Student: The target is DNA-directed RNA polymerase subunit G from Thermoprotei: MMKRFNCTVKNVEKHVLPRLFKVTCEVSGGGSLIFEFHEDLELSYSINESLTVTLADEKIQPGSNVDYCGKAFLYKVIDQEKEKIYLFSMGGYIFRFSLPSNIDELKVAESYYICVSKQQ

The starting nanobody, numbered sequentially along its chain, is: QVQLQESGGGLVQAGGSLRLSCAASGITSGPVDAAWYRQTPGKQRERIAIITSVGRTVYVDSVKGRFTISRDDAKNTMYLQMNSLIPEDTAVYYCNLEFFLKRMVLDFWGRGTQVTVSS

Co-folded model of the target and the binder:
Amino acid sequence: MMKRFNCTVKNVEKHVLPRLFKVTCEVSGGGSLIFEFHEDLELSYSINESLTVTLADEKIQPGSNVDYCGKAFLYKVIDQEKEKIYLFSMGGYIFRFSLPSNIDELKVAESYYICVSKQQ
Amino acid sequence: QVQLQESGGGLVQAGGSLRLSCAASGITSGPVDAAWYRQTPGKQRERIAIITSVGRTVYVDSVKGRFTISRDDAKNTMYLQMNSLIPEDTAVYYCNLEFFLKRMVLDFWGRGTQVTVSS
């Protein structure tokens, strides 16, 4: 299984936790993605920048445009009226996907791989 | 150097309790996910409990309600409280941490501690 999400950055803000930043993205076709990164990664995101976020059940080989990748643990799925929320932890960083449709292959307590890339 | 050391294993009668500890050193700053695994001879290592950097916990069904994972970030120590032990819990228990090192999320493992539950 491999899913690619094309996203547009809508906000970048300091997290309530120290030394973390939170990026909010709109997903093409509906939904949103919120992800965190630590300042030590020295990443920068701009509003309206286009990103590709890849979710897979096998390890992803990062390309040159990849900002970061890692093994991500799916710890919670929340069903809401119009969307489904998937919460992952990647090395302690939270990824939150809010999507209008299911990702049918995902199971809580399973590990996956997530990469964040800038579009070329 | 990241180093993990488990302690608290041993022999216990069925119905008893044990508390495992995992002391970590050499950890860089930033959030950390922590887990306990166990392995019996001839089987694959199984993740039985995880606690995320934000304190969310997940357990496999075979230990849910009997085992509790916790962490003390000030001491860089993770714990597994094991209650109502049964002989099927006999295994080597490993602690595991996941966090960024050199811009990659890496796994780090302890050497393991034996838990033996007698009937």

Tutor: Every structure and outcome here reflects how a prediction model sees the interface, and none is a laboratory measurement.

Student: The first trial is E98D, in the binder's CDR3. What happens?

Tutor: Predicted affinity is about the same, so the starting design remains the template, the best so far on which each mutation is made. Glu98 forms a salt bridge with target Lys71, which the shorter Asp98 hardly reaches. Nearby packing shifts too, but the bridge appears dispensable here.

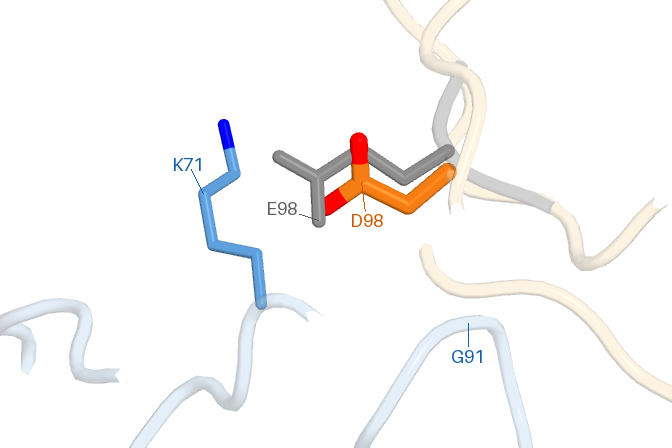
E98D is shown with target Lys71 and Gly91, with the old side chain gray, the new one orange and target residues blue. The close-ups each come from a single predicted structure, whose polar contacts are dashed; only those that persist from model to model count as bonds in the text.

Student: What about S29P, in CDR1?

Tutor: It is predicted to be harmless, though no gain, and the template stays. Ser29 only grazes target Arg19 and His38, and proline makes no lasting contact, so there is probably little to lose.

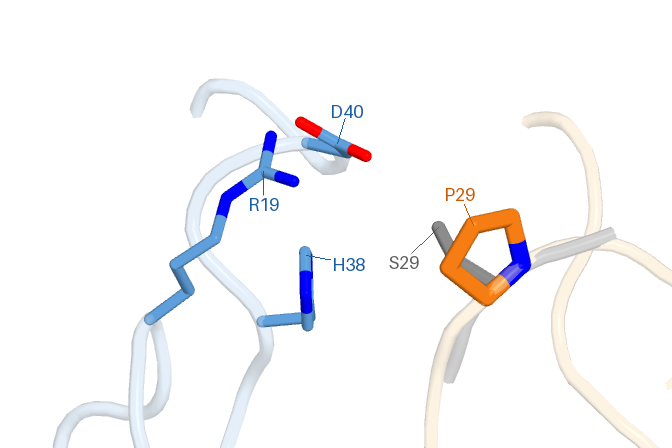
S29P is shown with target Arg19, His38 and Asp40.

Student: And V105T, in CDR3?

Tutor: This is a better predicted binder and becomes the template. Val105 rests against target Gly70, Met90 and Gly91. Threonine is similar in size but carries a hydroxyl, and it lies against target Lys71 and hydrogen bonds to its backbone, which may explain the gain. Binder Asp33 also gains contact with target Gly91, while binder Arg103 shifts its packing from target Leu41 to Leu43 and adds a hydrogen bond to the Asp67 backbone.

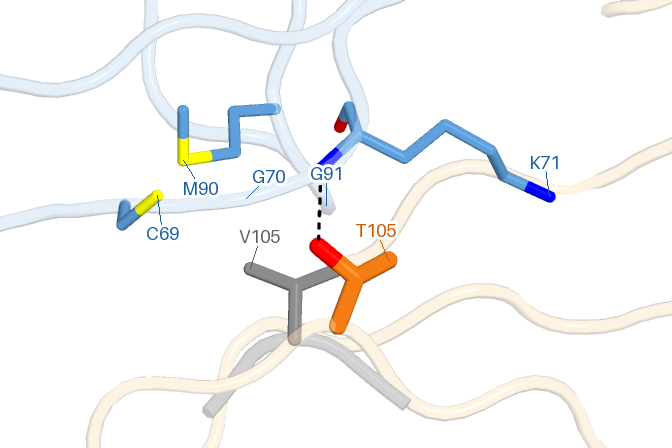
V105T is shown with target Gly70, Lys71, Met90 and Gly91.

Student: How does F100R, in the same loop, fare?

Tutor: Predicted affinity hardly changes, and the template keeps Phe100. Its ring sits among target Leu41, Tyr68, Cys69, Met90 and Tyr93, a largely hydrophobic patch. Arginine finds no stable contact and the nanobody docks differently, so the tie does not show that this patch accepts a charge.

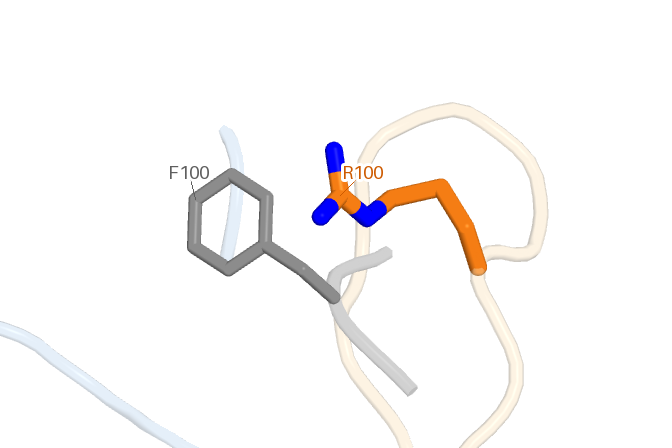
F100R is shown with the old binder laid onto the variant's pose.

Student: What does D33N do in CDR1?

Tutor: It is a far poorer predicted binder. Asp33 hydrogen bonds to target Ser89 and the Gly92 backbone, and lies against Gly91. With asparagine, the nanobody cannot be placed with confidence. The two side chains are nearly the same size, which suggests that the charge or the pair of acceptor oxygens matters.

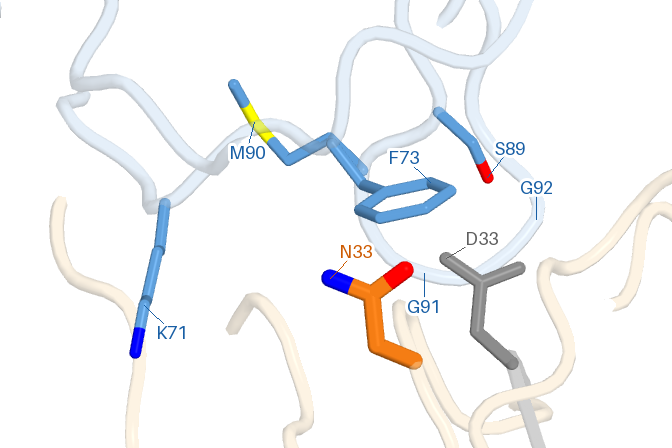
D33N is shown with target Ser89, Gly91 and Gly92.

Student: And D33E, which keeps the charge?

Tutor: Predicted affinity again decreases sharply. The aspartate's hydrogen bonds give way to an uncertain binding arrangement. Charge alone seems insufficient, perhaps because the extra methylene carries the carboxylate past its partners.

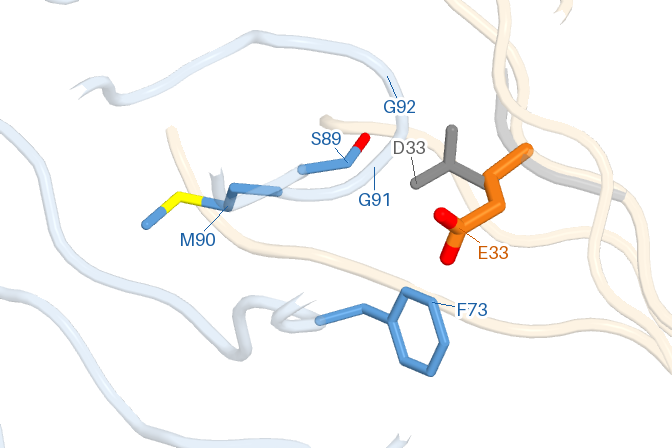
D33E is laid onto the template's pose, with target Ser89, Gly91 and Gly92.

Student: What comes of P31T, also in CDR1?

Tutor: It is expected to hurt. Pro31 fits against target Leu20, Gly92 and Tyr93, whereas threonine keeps only Gly92, and binder Val54 loses target Ile94. The compact, rigid proline ring probably suits this surface and helps shape the loop.

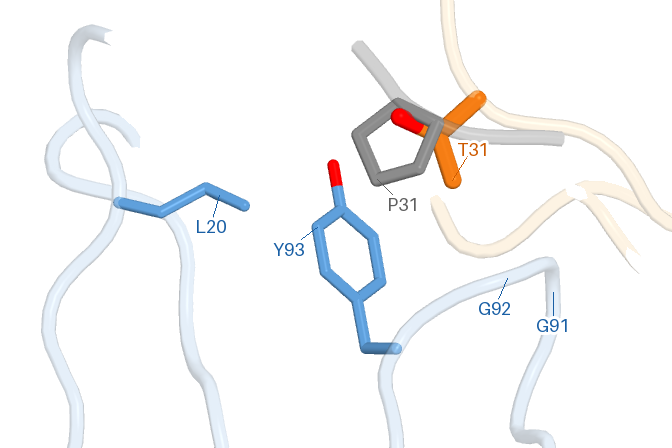
P31T is shown with target Leu20, Gly92 and Tyr93.

Student: Back in CDR3, what about R103F?

Tutor: That is expected to be a much weaker binder. Arg103 hydrogen bonds to the backbones of target Leu41 and Asp67 and touches Leu43, while the variant has no reliable placement. A phenyl ring cannot donate hydrogen bonds to backbone oxygens, a likely reason for the loss.

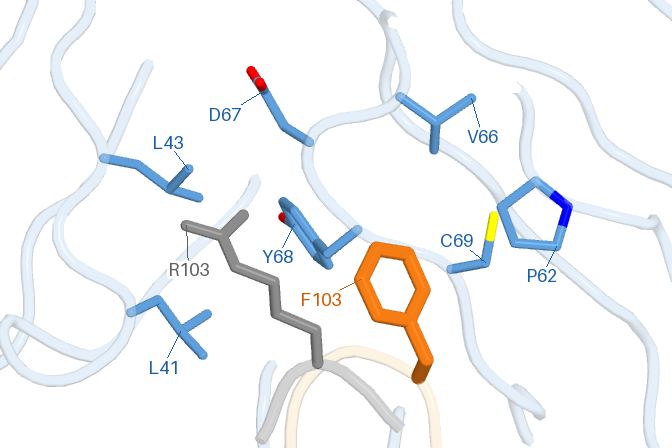
R103F is shown with target Leu41, Leu43 and Asp67.

Student: How does a large aromatic do in CDR1, with P31W?

Tutor: Predicted affinity decreases. Tryptophan keeps target Leu20 and reaches Leu17, but gives up Gly92 and Tyr93. Although binder Asp33 gains a hydrogen bond to the target's Gly91 backbone, binder Ser53 and Val54 lose their packing against target Gly92 and Ile94, respectively. Both replacements for Pro31 thus seem to disturb the fit of neighbouring CDR2.

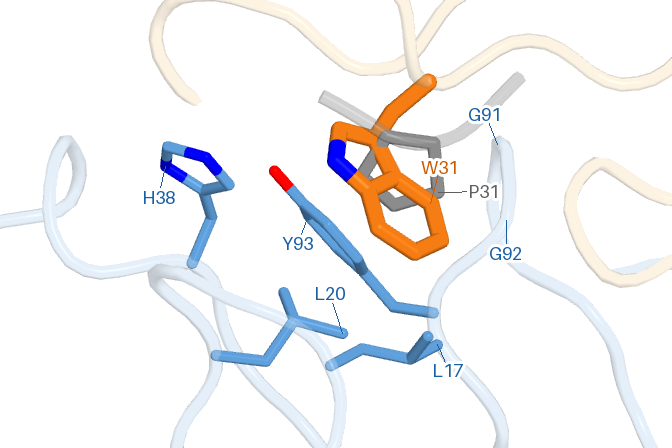
P31W is shown with target Leu17, Leu20, Gly92 and Tyr93.

Student: What happens with S53R, in CDR2?

Tutor: Predicted affinity increases, and the template now carries S53R along with V105T. Arginine preserves the serine's packing and backbone hydrogen bond with target Gly92. It also extends along target Leu17 and forms a salt bridge with Glu36, so its length and charge plausibly add contacts without sacrificing any.

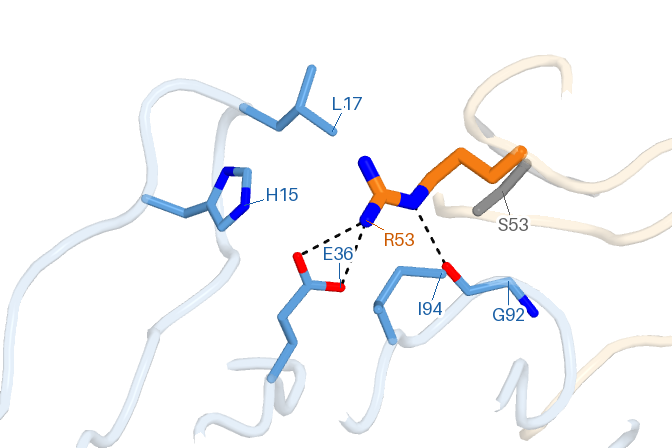
S53R is shown with target Leu17, Glu36 and Gly92.

Student: And F100M, in CDR3?

Tutor: This is a poorer predicted binder. Methionine still touches target Leu41, Tyr68, Met90 and Tyr93, but misses the ring's contacts with Cys69 and Gly70. Binder Arg103 also loses its hydrogen bond to target Asp67. In this docking arrangement, a broad ring seems to cover the patch better than a flexible chain. F100R docks differently, so it is not the same comparison.

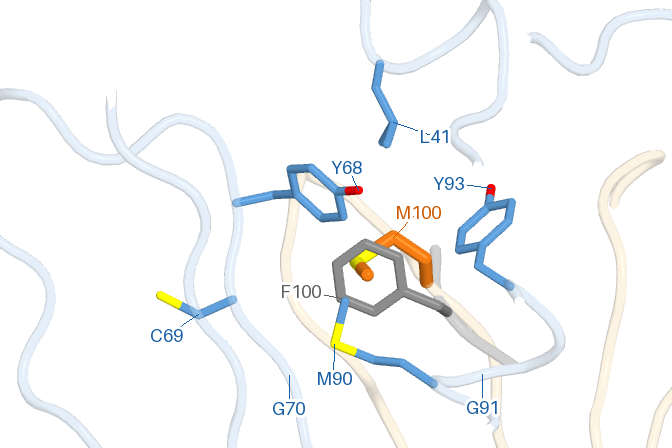
F100M is shown with target Leu41, Tyr68, Cys69, Gly70, Met90 and Tyr93.

Student: What does D33H do on this template?

Tutor: It is predicted to be very harmful. Asp33 still bonds to target Ser89 and Gly92 in the template, but histidine yields no trustworthy complex. Its bulkier, mostly neutral ring is probably a poor substitute for a small carboxylate.

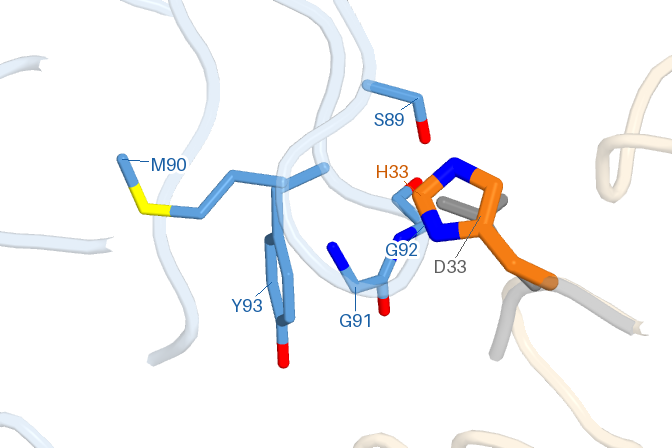
D33H is laid onto the template's pose, with target Ser89, Gly91 and Gly92.

Student: And D33N, now that the binder has Arg53?

Tutor: Once more it is expected to be a far weaker binder. The nanobody changes position, and Asn33 has no consistent partner in place of target Ser89, Gly91 and Gly92. The added salt bridge apparently cannot compensate.

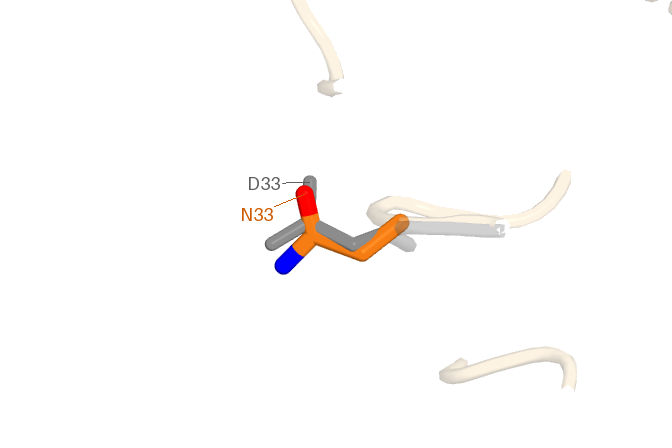
D33N is shown with the old binder laid onto the variant's pose.

Student: How about R53K, in CDR2?

Tutor: Predicted affinity decreases greatly. Arg53 engages target Leu17, Glu36 and Gly92, while lysine leaves the docking uncertain despite having the same charge. Arginine's flat, branched tip may fit better, but serine was tolerated here, so the contacts do not explain the size of the drop.

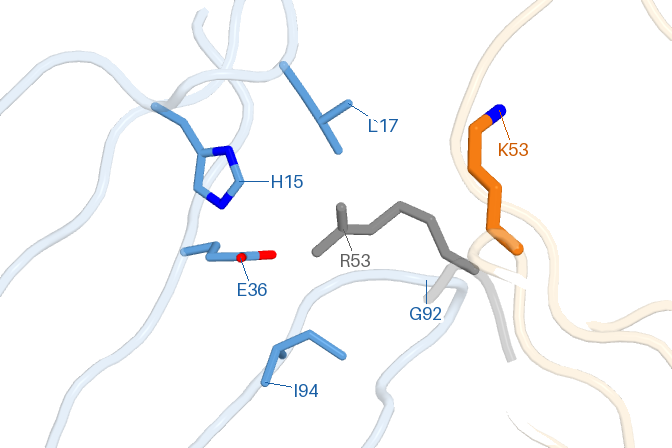
R53K is shown with target Leu17, Glu36 and Gly92.

Student: What is the result of V32L, in CDR1?

Tutor: It is predicted to be harmful. Valine and leucine both merely brush target Gly91 and Gly92, so the contacts offer no explanation. An effect on the loop's shape is possible, but that is a guess.

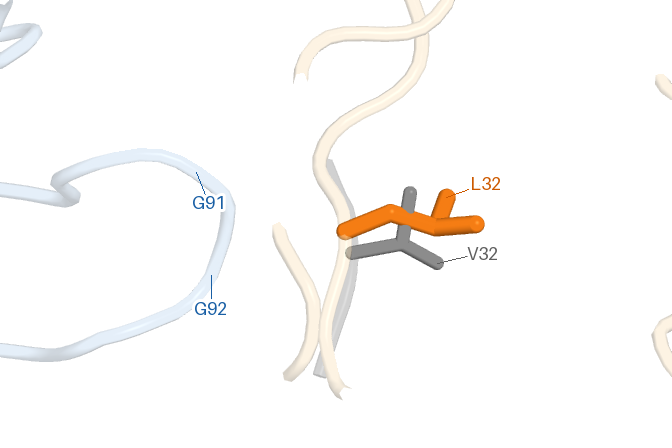
V32L is shown with target Gly91 and Gly92.

Student: And next door, D33Y?

Tutor: The variant is a poorer predicted binder. The nanobody adopts another orientation, with Tyr33 against target Lys59 and the bonds to Ser89 and Gly92 gone. The ring may be too large for the aspartate's site.

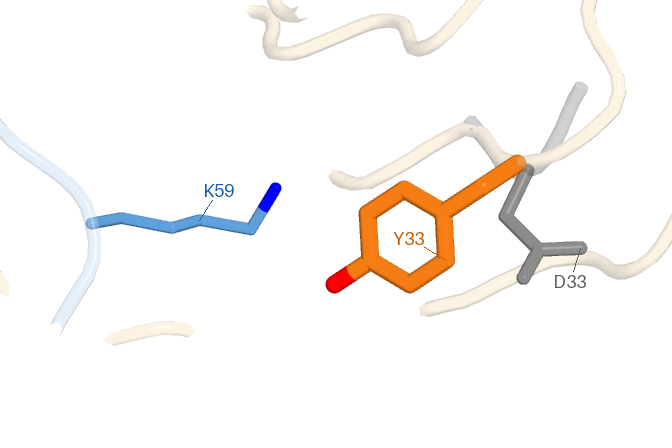
D33Y is shown with target Lys59, with the old binder laid onto the variant's pose.

Student: What about R103I, in CDR3?

Tutor: It is expected to hurt a great deal. In this template, Arg103 hydrogen bonds to the target's Leu41 and Asp67 backbones and leans on Leu41 and Tyr68. Isoleucine only skims target Asp67, Tyr68 and Cys69, and the binder's framework Arg47 loses a hydrogen bond to target Ser111. As with phenylalanine, hydrophobic bulk seems unable to replace a long hydrogen bond donor.

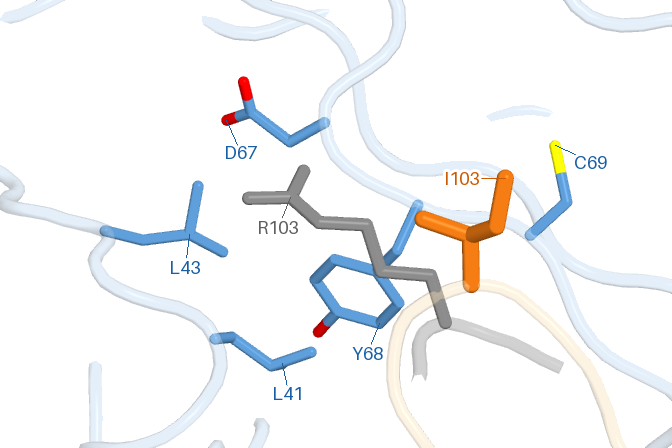
R103I is shown with target Leu41, Asp67, Tyr68 and Cys69.

Student: How does R56S, in CDR2, turn out?

Tutor: It is a far better predicted binder and becomes the template. Arg56 lies against target Tyr75 and Lys76, bringing two positive charges close together. Serine keeps the Tyr75 contact and no longer meets Lys76, so the gain probably comes from relieving repulsion.

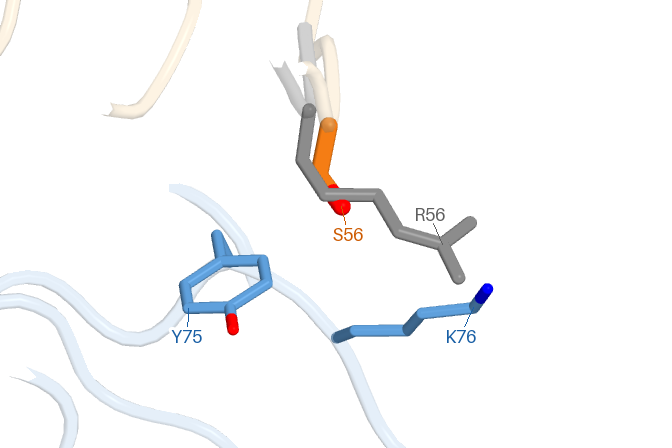
R56S is shown with target Tyr75 and Lys76.

Student: Which design is best overall?

Tutor: The one combining V105T, S53R and R56S, which has a confidently modelled interface and is expected to be a much stronger binder than the start: QVQLQESGGGLVQAGGSLRLSCAASGITSGPVDAAWYRQTPGKQRERIAIITRVGSTVYVDSVKGRFTISRDDAKNTMYLQMNSLIPEDTAVYYCNLEFFLKRMTLDFWGRGTQVTVSS

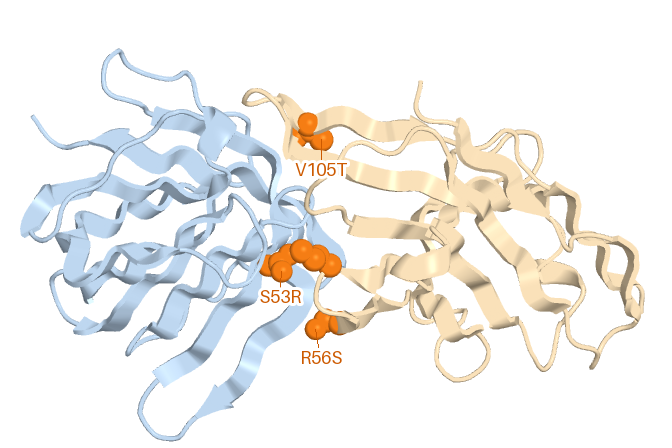
The whole final complex is shown with the target pale blue, the binder pale orange and the side chains that differ from the start as orange spheres.

Student: So what does this target want from a binder?

Tutor: The predictions favor hydrogen bonds to its exposed backbone. Binder Asp33 serves the target's Ser89 to Gly92 stretch and outperforms every replacement tried. Binder Arg103 reaches target Leu41 and Asp67, and a small hydroxyl-bearing threonine is preferred to valine at binder position 105.

They also favor close packing, with binder Pro31 against target Leu20, Gly92 and Tyr93 and, in this orientation, an aromatic Phe100 on the patch around target Tyr68 and Met90. Binder Ile50, Thr52, Val54 and Val58 cover the surface around target Phe73 and Tyr75, though no trial varies them.

Charge preferences are local: arginine at binder position 53, near target Glu36, but a small neutral residue at binder position 56, near target Lys76. The predictions argue against a positive charge beside that lysine and, on the binder, against lysine at 53, hydrophobic residues at 103, methionine at 100, leucine at 32, and replacing Pro31 or Asp33.